The target was the putative nuclease HARBI1 from Cyclorrhapha, possibly a single domain of it: MAQPTLSVTLSKILTIMEKVLCPKFISFSSTEEEKTASKQHFYEKFGFPGIIGCVDGTHIKIIRPVVNEHLYFNRKGDHSINAMIVCDYKMRIRAIDARYGGASHDSFVFSLSAYRRHLEQKWNDGDRRSWLLGDSGYTLEPWMMTPYRTTQEGGREEHFNTIHSKCRNIVERTIGVLKSWLGSSASNFLLYLDWFP

The starting binder was a nanobody (VHH): QVQLQESGGGLVQPGGSLRLSCAASGRTINSDDVSWFRQAPGKEREFVAVAYWDDGSTFYADSVQGRFTVSRDDAKNTVYLQMNSLKPEDTAVYYCAIVEFPDGPRPLYYWGQGTQVTVSA

The two are predicted to dock like this:
């Protein structure tokens, strides 16, 4: 009997998240109107132009896989999926990529994601003012705004990093809410992963 | 050295109008976004309006939409904010700002010194 592929596992994880989370908290598409509202929100709240969302990775614990265990073994000694989460200013999840195990870095997961390809396509089509906020673990790209690695005290770059961190609080809170929900049913979620793959 | 100097503030009655100007020196603003922020006493600085350098599009905070108009004159290296139908809630120090993008998608700000606008009966 063939084992489920990673694509089947991802589909099951997404289905579970849709069934358990209210549709208000997960919306996988963004209209141009929604992007404009996001840009206005971040500009009004923080003075940062062009922000359409924030990205981070989060580890979702799984039972030790029978096949390819090393791909899921993370730095903390657990087995996990490293899920890429993109959220908007209303804490809605706009993109997920959960295809990769806990051994994968956030930047690797993003680099191969459909969401990154979408952003690149929009940039090639002329959209030069739509940016995703990522922490310093991501590569600076035309669509990816990351903090400066070093700054001088009191400089404009240090101020940028401060505002960048404040803006990214929304994705940390979004993941925190998701993990609180998963944590309150963590054994159930781990049982669900065993159940499905 | 980049300097921004606002002018045109003052005391005005509710329903009145003012036009703020912001003169830039030390760089040309033709490749910078130009914006206005304001800070009321005891409050954080808040966004008012922006004009983008590339297509000239503008947008405004909800609280000023339809009453304020931002514009730019790149030949004069100057930014304007036309404020109509002023309300007491508009009382604040108004700051001009320009935004450069020297390192890809990383906006860095230059700020003006501010000009006081007071709206009272």
């Amino acid at each position: 009997m063939a084992q489920p592929t990673l694509s089947v596992t991802l589909s099951k994880i997404l289905t579970i998240m849709e069934k358990v989370l209210c549709p208000k908290f997960i919306s996988f598409s963004s209209t141009e109107e929604e992007k404009t509202a996001s840009k206005q929100h971040f500009y009004e709240k923080f003075g940062f132009p062009g922000i359409i969302g924030c990205v981070d990775g989060t580890h979702i614990k799984i039972i030790r896989p029978v096949v390819n265990e090393h791909l899921y073994f993370n730095r903390k000694g657990d087995h996990s999926i490293n899920a890429m989460i993109v959220c908007d200013y209303k804490m809605r999840i706009r993109a997920i990529d959960a295809r990769y195990g806990g051994a994968s870095h956030d930047s690797f997961v993003f680099s191969l994601s459909a969401y990154r390809r979408h952003l690149e396509q929009k940039w090639n089509d002329g959209d030069r003012r739509s940016w995703l906020l990522g922490d310093s673990g991501y590569t600076l790209e035309p669509w990816m705004m990351t903090p400066y690695r070093t700054t001088q005290e009191g400089g404009r770059e240090e101020h940028f990093n401060t505002i960048h961190s404040k803006c990214r609080n929304i994705v940390e809170r979004t993941i925190g809410v998701l993990k609180s929900w998963l944590g309150s049913s963590a054994s159930n979620f781990l049982l669900y992963l065993d159940w499905f793959p | 050295q980049v300097q921004l100097q606002e002018s045109g503030g003052g005391l005005v009655q509710p329903g009145g109008s003012l036009r703020l100007s912001c003169a830039a020196s030390g760089r040309t603003i033709n490749s910078d976004d130009v914006s206005w922020f304001r800070q009321a006493p005891g409050k954080e600085r808040e966004f008012v309006a922006v004009a983008y350098w590339d297509d000239g599009s503008t947008f405004y905070a909800d609280s000023v939409q339809g009453r304020f108009t931002v514009s730019r004159d790149d030949a004069k290296n100057t930014v304007y904010l036309q404020m109509n139908s002023l309300k007491p809630e508009d009382t604040a120090v108004y700051y001009c700002a320009i935004v450069e993008f020297p390192d890809g998608p990383r906006p860095l700000y230059y700020w003006g010194q501010g000009t006081q606008v007071t709206v009272s009966a």

The site included a target helix bearing Lys39, Gln40, Tyr43 and Glu44, which faced the nanobody's CDR2 and framework. CDR3 lay across the target's Pro49, Trp131, the loop from Leu140 to Tyr148, and a helix bearing Arg156 and Phe160. The target's Arg129 met CDR1 and CDR2. Numbering runs sequentially along each chain and follows no antibody scheme.

All structures and effects on binding came from computational prediction, and none was measured. Each variant was made from, and compared with, the best design so far, called the working design.

## Variant 1: P102E

P102E was predicted to impair binding severely. The binder's Pro102, in CDR3, had no stable contact with the target, and the variant could not be placed reliably. Lost contacts therefore offered no explanation, though proline restricts the backbone and may have held the loop in shape.

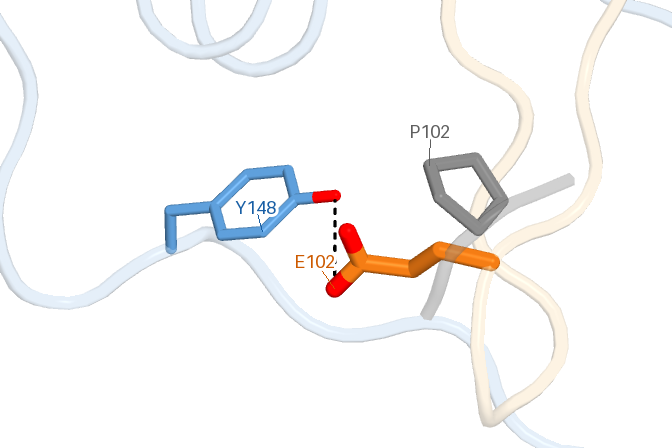
P102E near the target's Tyr148, with the old side chain in gray, the new one in orange and target residues in blue. In every panel, a dashed line is a polar contact in that particular model; the text goes by what most predictions agree on, which may be fewer bonds.

## Variant 2: P105G

With P105G, computed binding went down sharply. Pro105 in CDR3 had rested against the target's Trp131, Leu140 and Pro142, and the glycine variant found no dependable binding mode. Glycine probably both emptied this hydrophobic contact and loosened the loop.

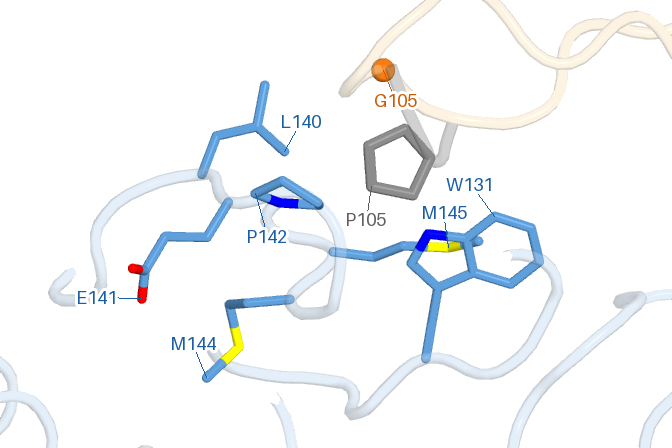
P105G beside the target's Trp131, Leu140 and Pro142.

## Variant 3: S35E

S35E was expected to hurt binding badly. Ser35 in CDR1 had only grazed the target's Tyr43, and with glutamate the arrangement of the complex became uncertain. A long, charged side chain may have been hard to accommodate so close to the ring.

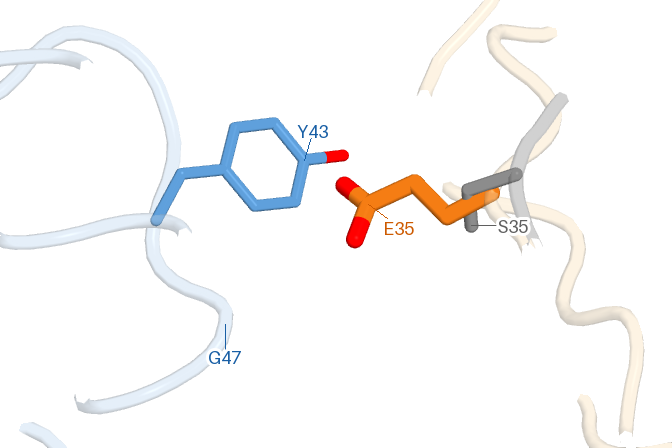
S35E, overlaid on the earlier pose, with the target's Tyr43 and Gly47.

## Variant 4: F101I

F101I was predicted to weaken binding greatly. Phe101 in CDR3 had packed against the target's Pro49 and Trp131, whereas the isoleucine variant had no trustworthy placement. Hydrophobicity alone seemed insufficient, perhaps because a branched side chain could not replace a flat aromatic face.

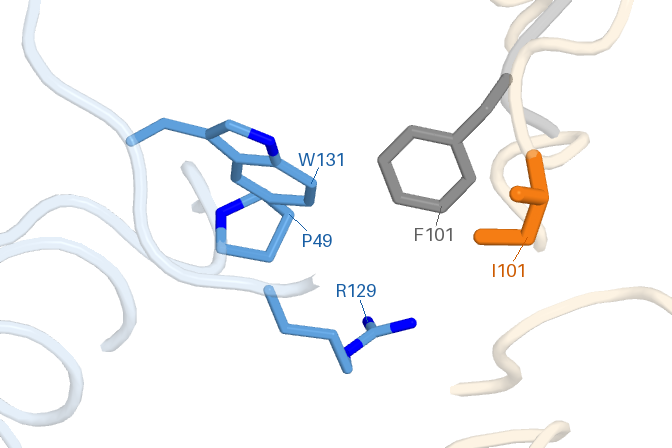
F101I, overlaid on the earlier pose, with the target's Pro49, Arg129 and Trp131.

## Variant 5: R106T

R106T left computed binding about the same, and Arg106 was retained. This CDR3 arginine had lain against the target's Leu140, Tyr148 and Phe160 and hydrogen-bonded to Thr146 and the backbone of Pro147. Threonine made no lasting contact, but the nanobody also docked differently, so the result did not show that arginine was dispensable in the original pose.

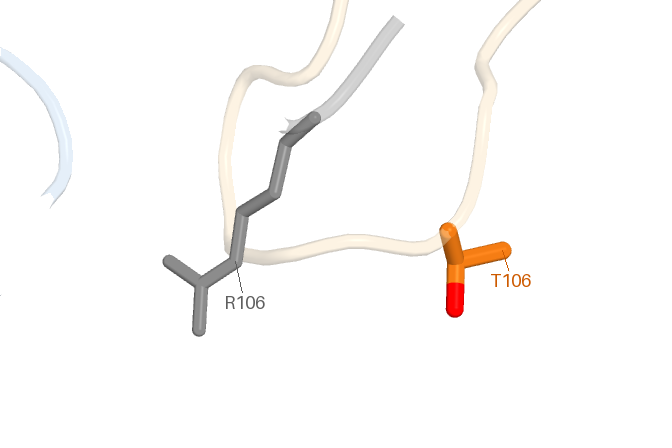
R106T, with the old binder overlaid on the new pose and no target residue close enough to draw.

## Variant 6: V50D

Computed binding fell steeply with V50D. Val50 in CDR2 had packed against the target's Tyr43, and the aspartate variant did not settle into a credible complex. Burying a carboxylate against an aromatic ring costs hydration, a likely reason for the loss.

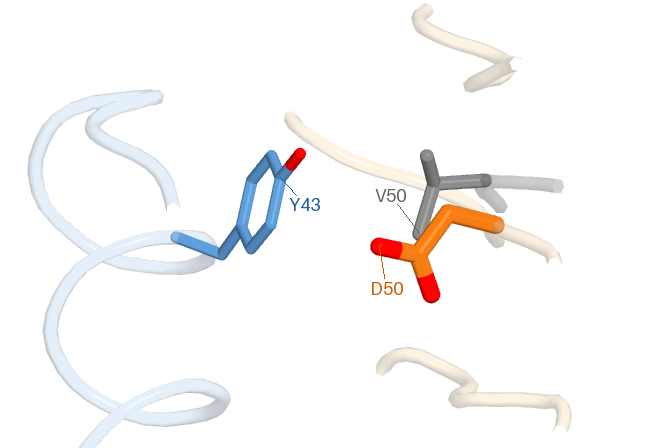
V50D next to the target's Tyr43.

## Variant 7: S35T

S35T was predicted to make little difference to binding and was not adopted. Threonine turned serine's glancing touch on the target's Tyr43 into real packing, while the binder's Ala61 lost contact with the target's Glu44. Position 35 apparently had room for an extra methyl group.

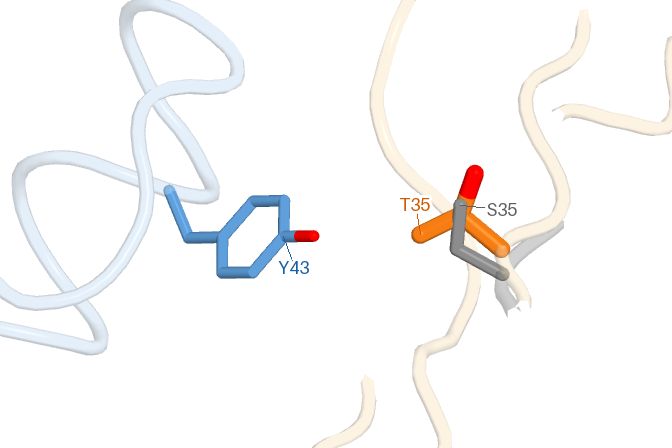
S35T next to the target's Tyr43.

## Variant 8: Y110W

Y110W was expected neither to help nor to hurt appreciably, so tyrosine stayed. Tyr110 in CDR3 had both packed against the target's Arg156 and hydrogen-bonded to it. Tryptophan kept only the packing, suggesting that the hydrogen bond mattered little.

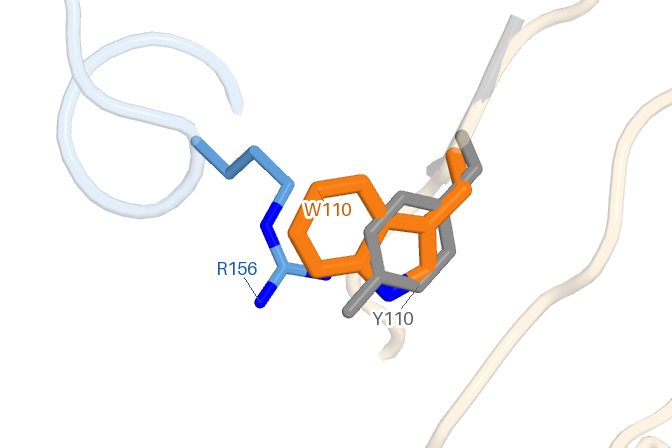
Y110W beside the target's Arg156.

## Variant 9: P105Y

P105Y was predicted to impair binding. Tyrosine kept proline's contacts with the target's Leu140 and Pro142 and reached Glu141, but left Trp131. The binder's Arg106 gained the target's Met145, while its Phe37, Ala61 and Asp103 lost contacts with the target's Gly47, Glu44 and Tyr148, respectively. Together with the glycine result, this suggested a need for proline's compact, rigid ring.

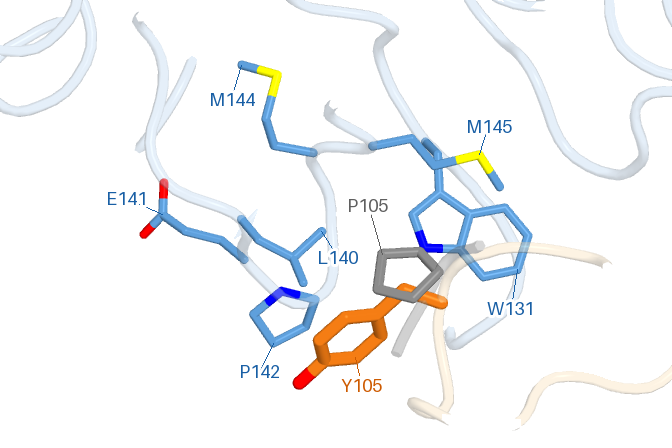
P105Y beside the target's Trp131, Leu140, Glu141 and Pro142.

## Variant 10: W53Q

Computed binding hardly moved with W53Q, which was not kept. Trp53 in CDR2 had merely brushed the target's Arg129, and glutamine had no persistent contact. The binder's Phe59 gained the target's Glu44, while its Tyr52 and Tyr60 lost contacts with the target's Arg129 and Gln40. Position 53 appeared peripheral.

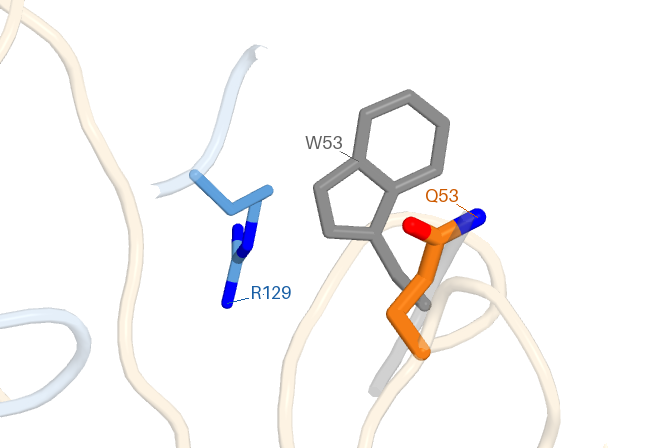
W53Q near the target's Arg129.

## Variant 11: S35D

S35D was predicted to weaken binding drastically. Serine's faint contact with the target's Tyr43 gave way to a complex that could not be modelled with confidence. Since both acids were harmful here and threonine was tolerated, negative charge seemed a likelier cause than length alone.

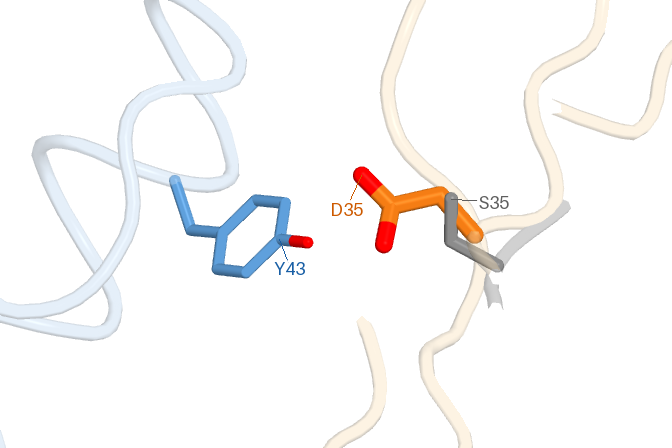
S35D, overlaid on the earlier pose, with the target's Tyr43.

## Variant 12: D33T

D33T was expected to hurt binding greatly. Asp33 in CDR1 had formed a salt bridge with the target's Arg129, and the threonine variant had no well-defined position on the target. A neutral side chain cannot form that ion pair, which may have anchored this edge of the interface.

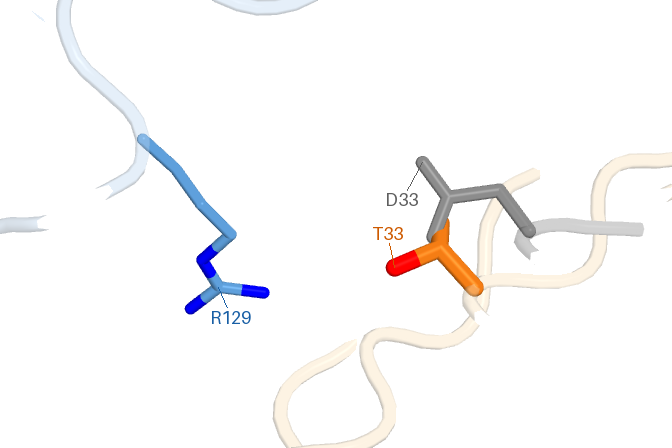
D33T near the target's Arg129.

## Variant 13: Y110M

Y110M left predicted binding essentially unchanged and was set aside. Methionine kept tyrosine's packing against the target's Arg156 without the hydrogen bond, and the binder's Asp103 came near the like-charged target residue Glu157. Packing at position 110 evidently did not require an aromatic ring.

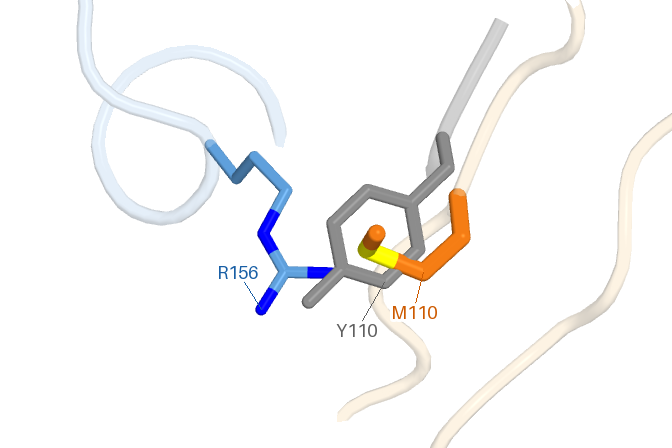
Y110M beside the target's Arg156.

## Variant 14: Y109K

With Y109K, computed binding dropped heavily. Tyr109 in CDR3 had hydrogen-bonded to the backbone of the target's Gly47, and the lysine variant yielded no reliable complex. Losing the bond and ring, or bringing a positive charge near the target's Arg156, could each have contributed.

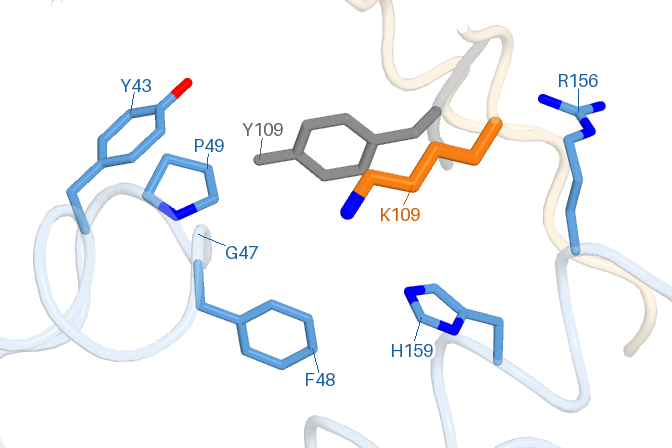
Y109K, overlaid on the earlier pose, with target residues including Gly47, Arg156 and His159.

## Variant 15: L108F

L108F was predicted to impair binding profoundly. Leu108 in CDR3 had nestled against the target's Arg156, Glu157 and Phe160, but with phenylalanine the docking became uncertain. The larger, stiffer ring probably did not fit against this helix.

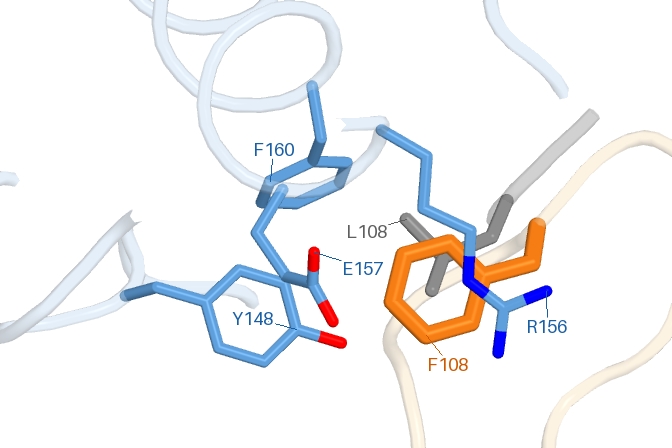
L108F among the target's Tyr148, Arg156, Glu157 and Phe160.

## Variant 16: G104P

G104P was predicted to improve binding, and the variant became the working design. Gly104 in CDR3 had made no consistent contact, whereas proline packed against the target's Leu140. Proline plausibly added hydrophobic surface while stiffening the loop.

Elsewhere, the binder's Asp33 gained a hydrogen bond to the target's Tyr43, and its Phe59 and Arg106 reached the target's Glu44 and Met145. The binder's Asp54 lost its salt bridge with the target's Arg129, and its Tyr60 and Asp103 lost hydrogen bonds to the target's Gln40 and Tyr148.

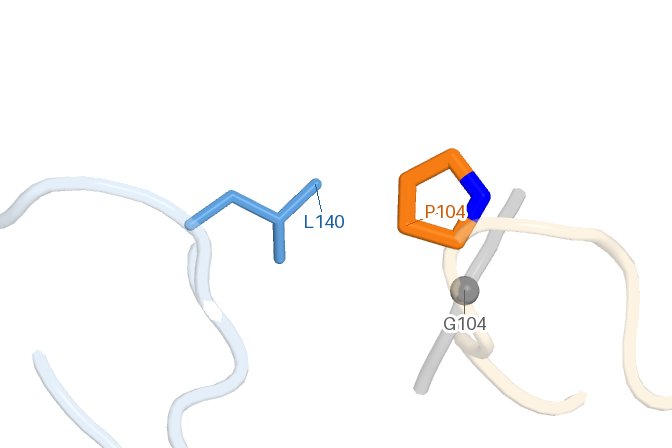
G104P next to the target's Leu140.

## Variant 17: Y52E

Y52E, added to G104P, was predicted to strengthen binding and was carried forward. In the working design, Tyr52 in CDR2 had packed against the target's Tyr43. Glutamate instead hydrogen-bonded to Tyr43, and it both lay along the target's Arg129 and formed a salt bridge with it. This acid had polar partners within reach, which probably distinguished it from those at positions 35 and 50.

The binder's Asp33 gave up its bond to Tyr43, and its Asp54 now packed against Arg129. The binder's Phe47 and Phe59 left the target's Glu44 and gained Gly47 and Thr36, respectively.

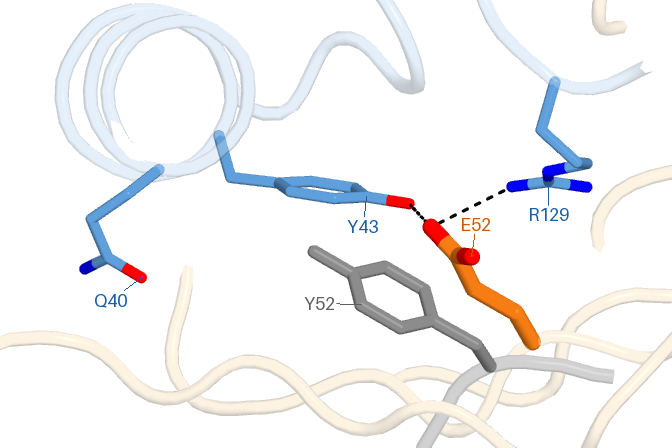
Y52E with the target's Gln40, Tyr43 and Arg129.

## Variant 18: D33E

D33E, made on G104P+Y52E, was expected to hurt binding, so Asp33 remained. Glutamate preserved the salt bridge with the target's Arg129 and added packing and a hydrogen bond to the target's Tyr43. However, the binder's Glu52 lost its own bond to Tyr43 and its packing against Arg129. The binder's Phe47 also left the target's Gly47, joining the binder's Ala61 against the target's Glu44. The longer acid seemed to compete with Glu52 for the same partners.

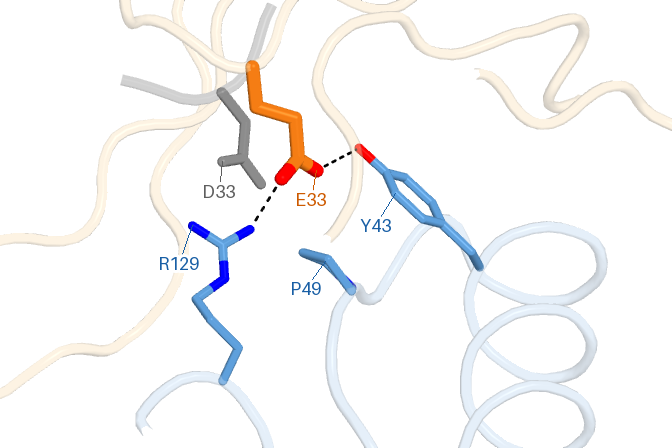
D33E with the target's Tyr43, Pro49 and Arg129.

## The resulting design

The best design was G104P+Y52E, with a confidently modelled interface and far better predicted binding than the starting nanobody: QVQLQESGGGLVQPGGSLRLSCAASGRTINSDDVSWFRQAPGKEREFVAVAEWDDGSTFYADSVQGRFTVSRDDAKNTVYLQMNSLKPEDTAVYYCAIVEFPDPPRPLYYWGQGTQVTVSA

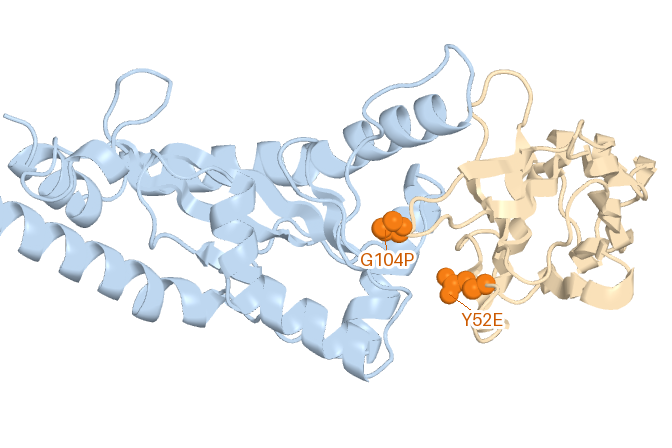
The final complex, with the target in pale blue, the binder in pale orange and the side chains changed by G104P+Y52E as orange spheres.

Around the target's Arg129 and Tyr43, the predictions favored acids of the right length: aspartate at binder position 33 and glutamate at 52. Beside Tyr43, they favored small, uncharged side chains, with valine at binder position 50 and serine or threonine at 35.

In CDR3, they favored rigidity and close fit. The binder's Phe101 suited the target's Pro49 and Trp131, and prolines at binder positions 104 and 105 suited Leu140 and Trp131. The binder's Leu108 fitted the target's Arg156 helix, its Tyr109 bonded to the target's Gly47 backbone, and its Pro102 was worth keeping despite making no steady contact. Binder positions 53 and 110 tolerated the replacements tried, while the need for Arg106 remained unresolved.

The changes to avoid, by these predictions, were acids at binder positions 35, 50 and 102, a neutral or longer residue at 33, loss of the ring at 101 or of proline at 105, extra bulk at 108, and lysine at 109.